User: What surface of 5-hydroxyisourate hydrolase does this 87-residue minibinder cover?

Target: MAHDSYLSTHILDTARGRPGAGVTVELWRLDPEPAHLVTTTTDRDGRAADPLLPEARFIPGRYELRFHIGAYFAAAGLAAEPPYLDVVPVRVTLAAGQGHYHVPLLCAPWSYTTYRGS

Starting binder: NRRIRNAIRAAEEYLDEMEDQRAARRLRRELRRIERRFERADRKGPAGRRELREVWRELQILLARIMAWVENGDGDNIEVRFVVGDQ

Modelled complex:
């Protein structure tokens, strides 16, 4: 539990000041070559209901989260056509023994913010 | 400018969720400073557009710090990456 390693995310829609509910998020493992691991959709709180990378499948290495915010903002009527930010990639390196990795996204149609913390 | 107001409201809601009340008070003071800067820039109309972009950036960085406090209990020891798209 306290030493379990897993990967999670949380999305805030800063253009509307609310959780990024219904955003499609992909997780890819990059080495030895990019491989898709999971696609999920955020819930009403802007969170993936299951960890993107649960402890049982946690392998240290390079990963890329792909946030489909273009489609999200287009559905809300806030995106240009075509959307300027379409799919936002966030590459992270996950190490063994570091516990929980949380990779948040604060997003708007024209900008995004992420931070690194545990 | 509705987006900046929405982001300010979100910041206030997350500040209310913080457990560390000293950090919350400090971050509220920062939010109020950003809000005053927003109001000044907004009153300038088109002449305030550059300043409003700076307000947006500061607000997003502040939101990331607040969110880190709420989720991790420490928003002072984070690395924040802010990316803006070109016009």
């Amino acid at each position: 539990m306290a030493h379990d390693s897993y990967l999670s995310t949380h999305i805030l829609d800063t253009a509307r000041g609310r959780p990024g509910a219904g955003v499609t998020v992909e997780l890819w493992r990059l080495d030895p070559e990019p491989a898709h691991l999971v696609t999920t959709t955020t819930d009403r709180d802007g969170r993936a209901a299951d960890p993107l990378l649960p402890e049982a499948r946690f392998i240290p290495g390079r990963y890329e989260l792909r946030f489909h915010i273009g489609a999200y903002f287009a559905a809300a009527g806030l995106a240009a056509e075509p959307p300027y930010l379409d799919v936002v990639p966030v590459r992270v390196t996950l190490a063994a023994g570091q516990g929980h990795y949380h990779v948040p996204l604060l997003c708007a149609p024209w900008s995004y913010t992420t931070y690194r913390g545990s | 400018n509705r987006r900046i107001r929405n982001a300010i409201r979100a910041a206030e809601e997350y500040l209310d969720e913080m457990e560390d009340q000293r950090a919350a008070r400090r971050l509220r003071r920062e939010l109020r400073r950003i809000e005053r800067r927003f109001e000044r820039a907004d009153r300038k109309g088109p002449a305030g557009r550059r300043e409003l972009r700076e307000v947006w950036r500061e607000l997003q960085i502040l939101l990331a710090r607040i969110m880190a406090w709420v989720e991790n209990g420490d928003g002072d020891n984070i690395e924040v990456r802010f990316v803006v798209g070109d016009q």

Model: It covers a patch of strands and adjoining loops. The binder's first and third helices lie against the surface around target Leu12, Thr14, Leu106 and Tyr115, while its strand pairs with the target backbone from Trp110 to Arg116. All structures and binding effects here are predicted by computation, and none is measured.

User: Binder Arg9, in the first helix, hydrogen-bonds to the backbone of target Arg16, and Asn72, in the third, grazes target Tyr115. Judge the Arg9→Tyr/Asn72→Asp variant: does binding drop?

Model: No, predicted binding holds steady. Tyr9 makes no lasting contact and Asp72 still only grazes Tyr115, so the Arg9 bond seems dispensable. The parent sequence, meaning the best design so far, changes only when a variant improves on it.

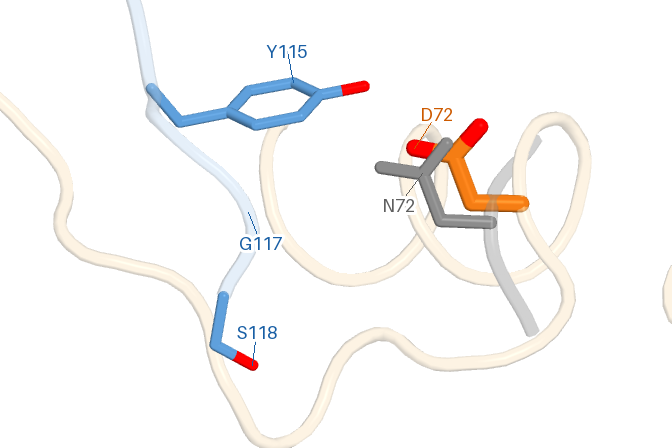
Asn72→Asp, with the old side chain gray, the new one orange, and target Tyr115, Gly117 and Ser118 blue. Only one of the repeated predictions is pictured each time, with dashes for its possible hydrogen bonds; the description keeps to bonds found in a majority of the models.

User: Phe82, on the binder's strand, rests against target Ser111. If you tried Phe82→His, what would you anticipate?

Model: Essentially no change in computed binding. His82 hydrogen-bonds to target Thr113 instead, apparently an even trade of packing for a polar contact. The parent sequence stays.

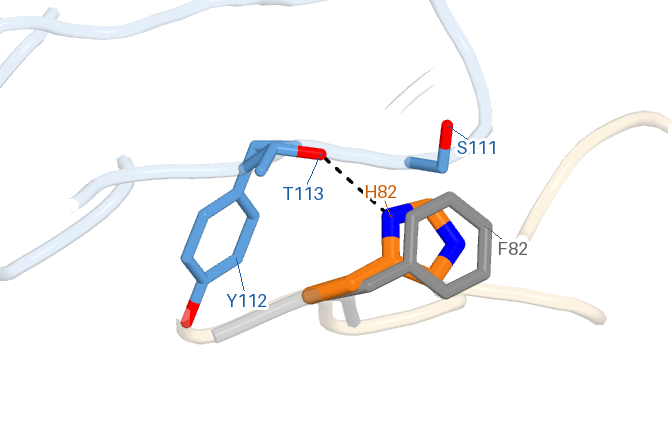
Phe82→His beside target Ser111, Tyr112 and Thr113.

User: In the binder's third helix, Trp56 lies against target Thr14, Ala108 and Trp110 and hydrogen-bonds to Ser111, while Gln60 touches and hydrogen-bonds to target Thr14. Is binding enhanced by Trp56→Phe/Gln60→Tyr?

Model: No, it is predicted to be diminished, and no reliable arrangement of the complex emerges. Phenylalanine lacks tryptophan's hydrogen-bond donor, and tyrosine may be too bulky to replace glutamine, but either substitution could be responsible.

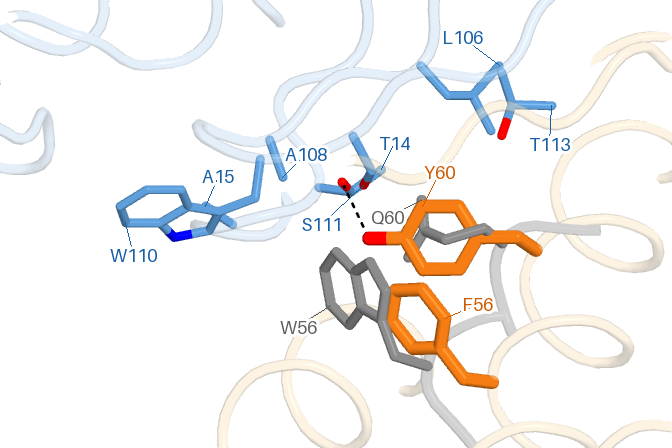
Trp56→Phe/Gln60→Tyr near target Thr14, Ala108, Trp110 and Ser111.

User: Binder Asn72 only brushes target Tyr115. Does Asn72→His favour binding or disfavour it?

Model: It favours it in the prediction. His72 sits against target His102 and Tyr115 and hydrogen-bonds to the latter. A ring that both packs and bonds probably outweighs the losses nearby: binder Ala64's contact and Ala68's backbone bond with Tyr115, and binder Glu71's packing against target His10. His72 joins the parent sequence.

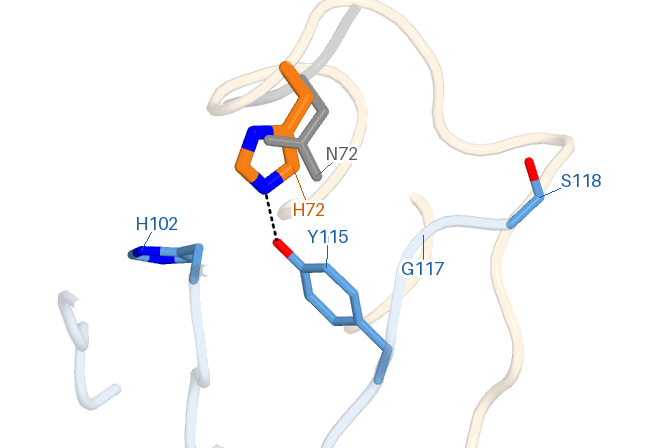
Asn72→His beside target His102 and Tyr115.

User: Ile78, on the binder's strand, contacts target Tyr115, Arg116 and Gly117, and Asp86, in a binder loop, makes a backbone hydrogen bond to target Tyr84. Does Ile78→Val/Asp86→Ser make the binder stickier?

Model: No, less sticky, as modelled. Val78 keeps the same partners, Ser86 adds a hydrogen bond to Tyr84, and binder Ala64 reaches target Leu106, so the contacts do not explain the decline.

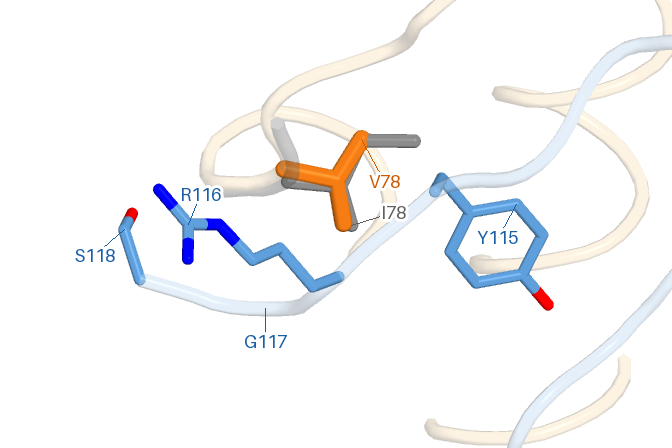
Ile78→Val alongside target Tyr115, Arg116 and Gly117.

User: Binder Glu71, in the third helix, hydrogen-bonds to target His10 and forms a salt bridge with Arg47. Binder Arg81 pairs backbones with target Thr114. Judge Glu71→Ile/Arg81→Glu: does binding drop?

Model: Yes, predicted binding drops. Ile71 touches target His10 and His102 but can form neither polar interaction, while Glu81 preserves the backbone pairing. The lost salt bridge is a plausible cause, though the charge reversal at 81 may contribute.

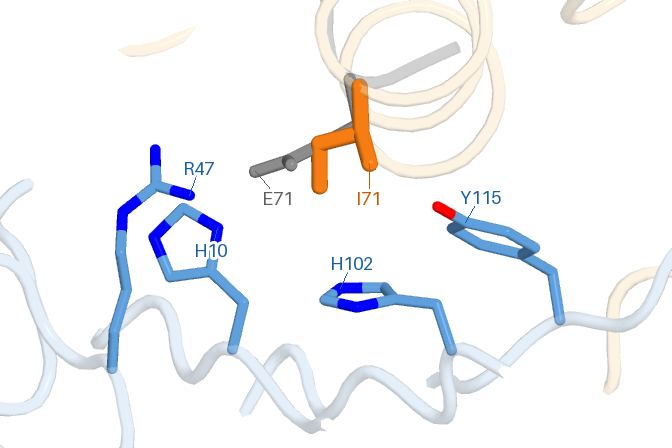
Glu71→Ile among target His10, Arg47 and His102.

User: In the binder's third helix, Leu63 touches target Thr14, and Met67 nestles among target His10, Pro104, Leu106 and Tyr115. What would you anticipate from Leu63→Ile/Met67→Lys?

Model: A large decline in computed binding, with no dependable placement of the binder. Lysine would bring a charge into a largely nonpolar site, and branched isoleucine may suit the helix less well, but their effects cannot be separated.

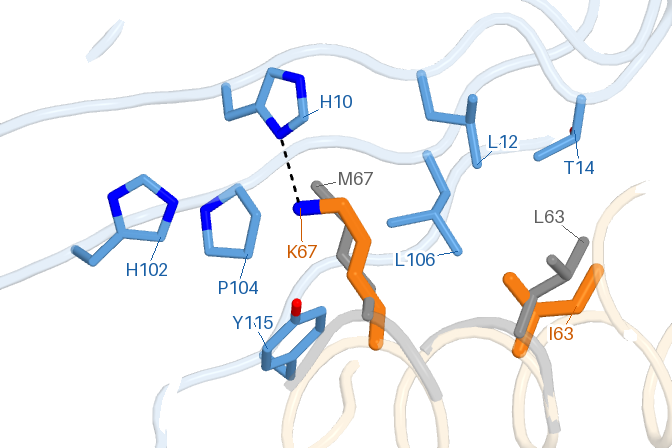
Leu63→Ile/Met67→Lys facing target His10, Thr14, Pro104, Leu106 and Tyr115.

User: Binder Glu71 engages target His10 and Arg47, while Val80, on the binder's strand, skims target Thr113, Thr114 and Tyr115. Is binding enhanced by Glu71→Ile/Val80→Asn?

Model: No, it is predicted to be greatly diminished, and the complex is too uncertain to assign contacts. The earlier Ile71 variant suffers less, which suggests that Asn80 adds harm, perhaps because asparagine supports a strand less well than valine.

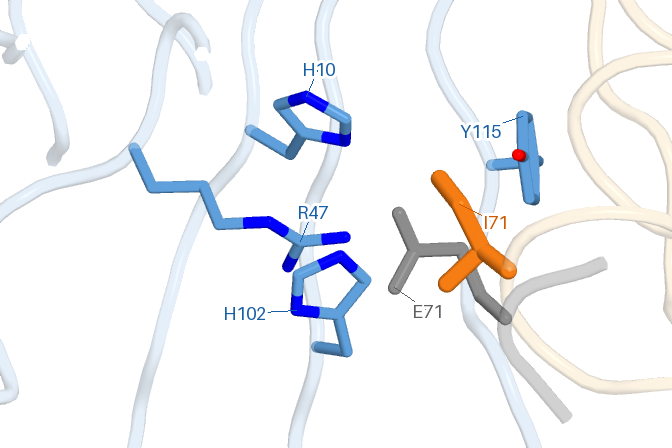
Glu71→Ile with target His10, Arg47, His102 and Tyr115.

User: Binder Ala10, in the first helix, sits against target Gly17, and binder loop residue Asn77 shares a backbone hydrogen bond with target Ser118. Does Ala10→Leu/Asn77→Leu favour binding or disfavour it?

Model: It disfavours it, as modelled. Leu10 adds target Leu12 and Thr14, and binder Met67 also reaches Leu12, but Leu77 loses the backbone bond and scarcely meets target Gly117 and Ser118. That loss may outweigh the added packing, or Leu10 may crowd its site.

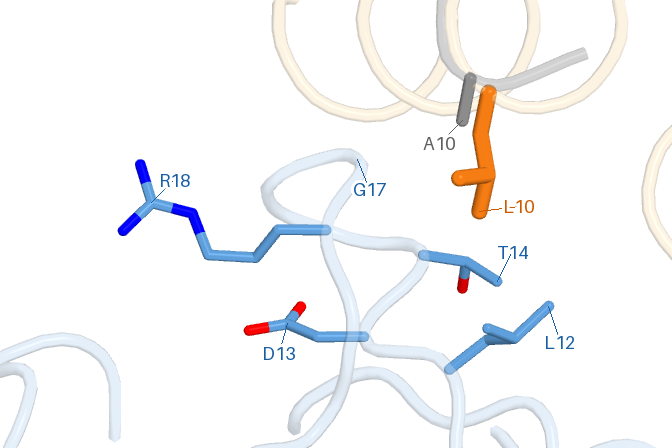
Ala10→Leu near target Leu12, Thr14 and Gly17.

User: Binder Ala68, in the third helix, lies against target Tyr115, and the binder's terminal Gln87 grazes target Tyr84. Does Ala68→Gln/Gln87→Ile make it stickier?

Model: No, it is expected to be far less sticky, and no trustworthy binding geometry appears. There may be room for only a small residue against Tyr115, though Ile87 cannot be ruled out.

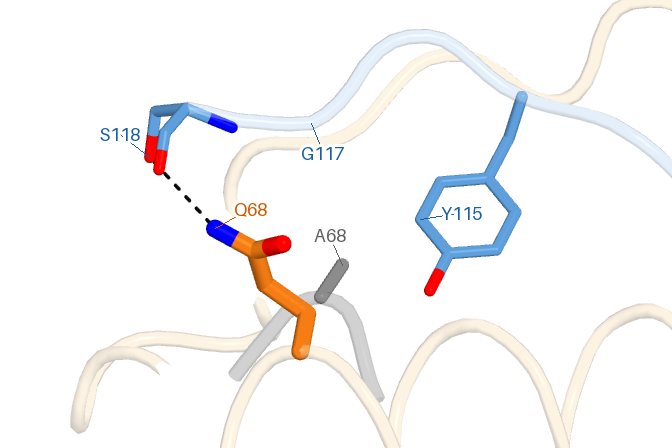
Ala68→Gln beside target Tyr115, Gly117 and Ser118.

User: Binder Met67 contacts target His10, Pro104, Leu106 and Tyr115, and Glu79, on the binder's strand, pairs backbones with target Arg116. Judge Met67→Val/Glu79→Asp: does binding drop?

Model: Yes, computed binding drops. Val67 only brushes target Leu12 and Tyr115, while Asp79 keeps the pairing. Valine is probably too short to fill methionine's place, and binder Glu71's added contacts with target His10 and His102 do not appear to compensate.

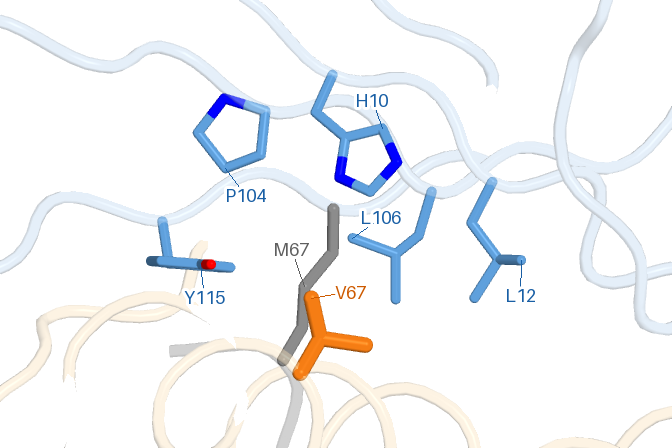
Met67→Val among target His10, Leu12, Pro104, Leu106 and Tyr115.

User: Binder Arg3, in the first helix, leans on target Trp110, and binder Phe82 on target Ser111. If you tried Arg3→Phe/Phe82→His, what would you anticipate?

Model: A large improvement in predicted binding. Phe3 fits against target Ala15, Leu78 and Trp110, and His82 hydrogen-bonds to target Thr113. Binder Ala64 gains target Leu106, while binder Val84 loses its packing against target Ser111. Since His82 alone is neutral in the starting binder, the gain likely comes from the aromatic Phe3 covering a hydrophobic patch. Both substitutions enter the parent sequence.

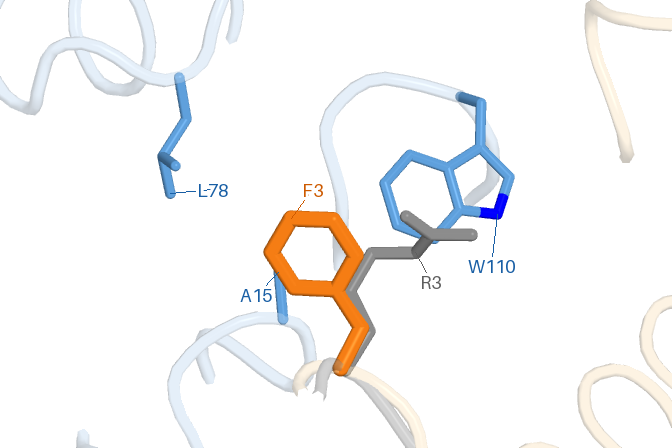
Arg3→Phe next to target Ala15, Leu78 and Trp110.

User: Binder Leu63 touches target Thr14, and binder Ile78 now rests on target Tyr115. Is binding enhanced by Leu63→Asn/Ile78→Phe?

Model: No, modelled binding is sharply diminished. Phe78 spans target Tyr115, Arg116 and Gly117, but Asn63 leaves Thr14 and hardly reaches target Leu106. Binder Glu71 also trades its bond to target His10 for packing against His102. Losing leucine's nonpolar bulk seems the likelier cause, though it is not isolated.

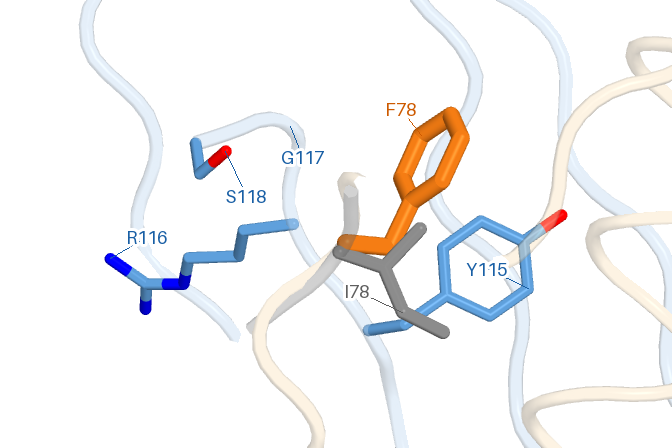
Ile78→Phe alongside target Tyr115, Arg116 and Gly117.

User: Binder Ala10 contacts target Gly17. Does Ala10→Arg favour binding or disfavour it?

Model: Neither, it seems from the prediction. Arg10 keeps Gly17 and adds target Leu12, and binder Leu63 gains target Leu12 and Leu106. A long, flexible side chain apparently fits here without bringing a net benefit, so Ala10 stays.

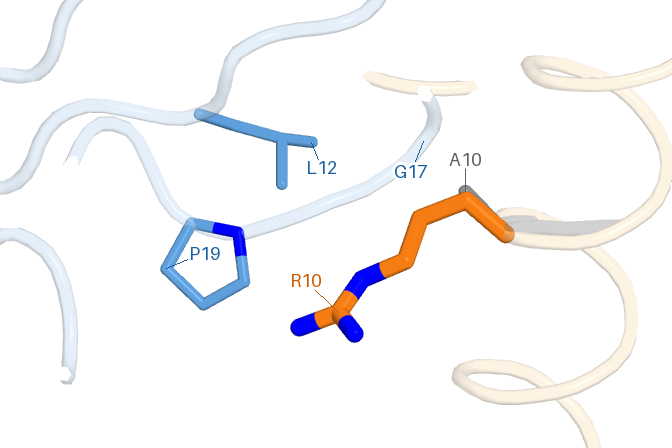
Ala10→Arg near target Leu12, Gly17 and Pro19.

User: Binder Gln60 touches and hydrogen-bonds to target Thr14. Does Gln60→Ile make the binder stickier?

Model: No, it is predicted to be far less sticky. Ile60 contacts target Thr14 and Thr113, but its side chain cannot hydrogen-bond. Along the helix, binder Leu63 shifts from Thr14 to target Leu12 and Leu106, Met67 loses target His10, and His72 loses its bond to target Tyr115. Glutamine's bond may therefore help seat the whole helix.

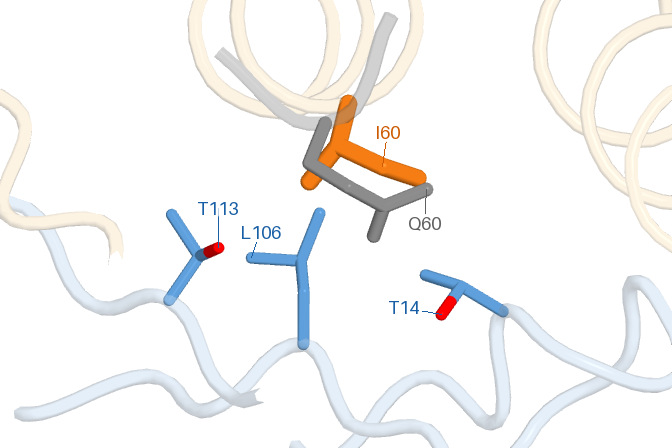
Gln60→Ile facing target Thr14, Leu106 and Thr113.

User: On the binder's strand, Ile78 rests on target Tyr115, and Val84 skims target Trp110 and Ser111. Judge Ile78→Tyr/Val84→Gln: does binding drop?

Model: No, computed binding climbs. Tyr78 covers target Tyr115, Arg116 and Gly117, and Gln84 settles against Ser111. Binder Leu63 adds target Leu12 and Leu106, while binder Glu71 exchanges its bond to target His10 for contact with His102. Broader packing probably helps, though neither substitution can be credited alone. Both pass into the parent sequence.

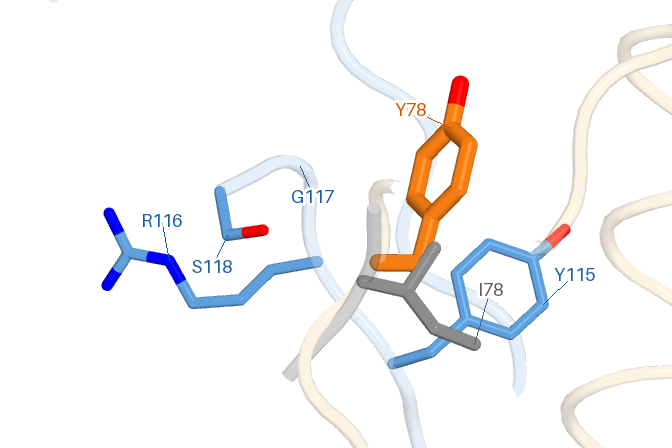
Ile78→Tyr alongside target Tyr115, Arg116 and Gly117.

User: Binder Trp56 contacts target Thr14, Ala108 and Trp110 and bonds to Ser111. Binder Glu71 bridges to target Arg47 and touches His102. What would you anticipate from Trp56→Phe/Glu71→Asp?

Model: A steep decline in predicted binding. Phe56 retains only Trp110, whereas Asp71 keeps the salt bridge and hydrogen-bonds to target His10, His102 and Tyr115. The contacts point to the loss of tryptophan's larger ring and hydrogen bond, but the shorter acid may also carry a cost.

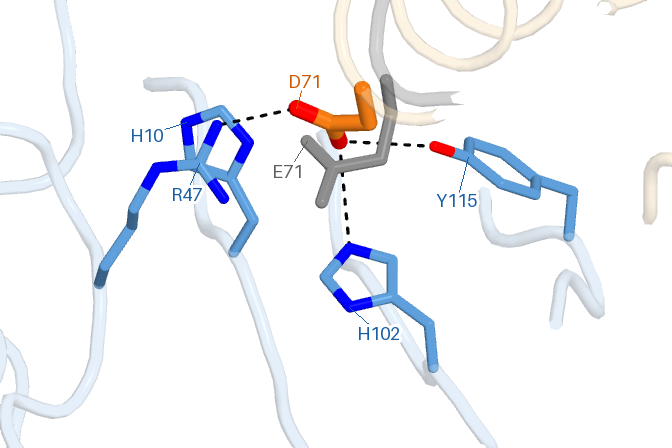
Glu71→Asp among target His10, Arg47, His102 and Tyr115.

User: Binder Phe3 lies against target Ala15, Leu78 and Trp110, and binder Glu71 meets target Arg47 and His102. Is binding enhanced by Phe3→Arg/Glu71→Asp?

Model: No, modelled binding is greatly diminished. Arg3 keeps only Trp110, and binder Leu63 loses target Leu12 and Leu106. Asp71 retains the salt bridge and bonds to target His10 and Tyr115. Uncovering the hydrophobic patch would explain this, but both Asp71 variants fall sharply, so aspartate may share the blame.

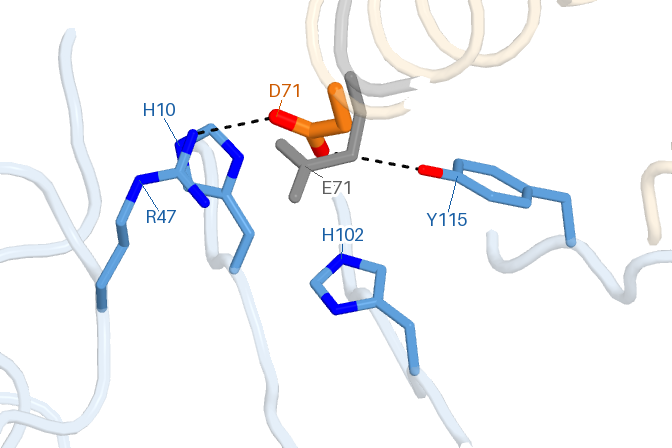
Glu71→Asp beside target His10, Arg47 and Tyr115.

User: Which design is best overall?

Model: The one carrying Arg3→Phe/Asn72→His/Ile78→Tyr/Phe82→His/Val84→Gln. It is predicted to bind far better than the starting binder, and its interface is modelled with confidence.

Final binder: NRFIRNAIRAAEEYLDEMEDQRAARRLRRELRRIERRFERADRKGPAGRRELREVWRELQILLARIMAWVEHGDGDNYEVRHVQGDQ

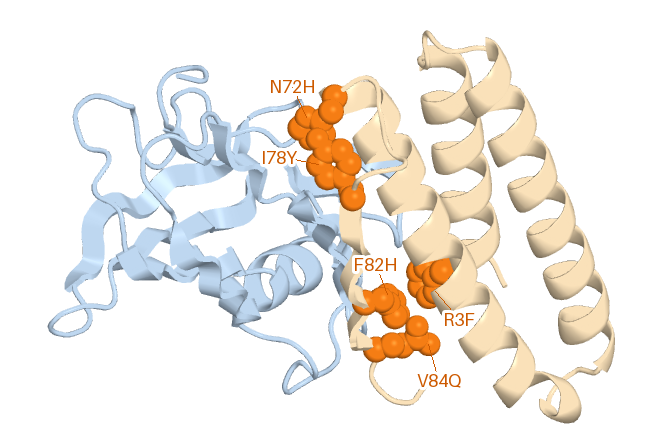
The final complex, with the target pale blue, the binder pale orange, and side chains that differ from the start as orange spheres.

User: What does this target want from a binder?

Model: The predictions favour a paired strand beside helices that combine hydrophobic packing with well-placed hydrogen bonds. Single substitutions give the clearest evidence, supporting binder Gln60 at target Thr14 and binder His72 at target His102 and Tyr115.

Paired substitutions suggest an aromatic ring at binder position 3 for the patch around target Trp110, tryptophan at 56, leucine and methionine at 63 and 67 over target Leu12 and Leu106, a small residue at 68, and glutamate at 71 facing target Arg47. Along the binder's strand, they favour Tyr78 together with Gln84, with Val80 and the backbone bonds from Asn77 to Gly85 preserved. Binder positions 9, 10 and 82 each tolerate at least one quite different side chain.

The predictions discourage shrinking the hydrophobic anchors, making them polar or charged, and replacing binder Gln60 or Glu71 with a nonpolar residue. Added contacts alone are no guarantee of better predicted binding.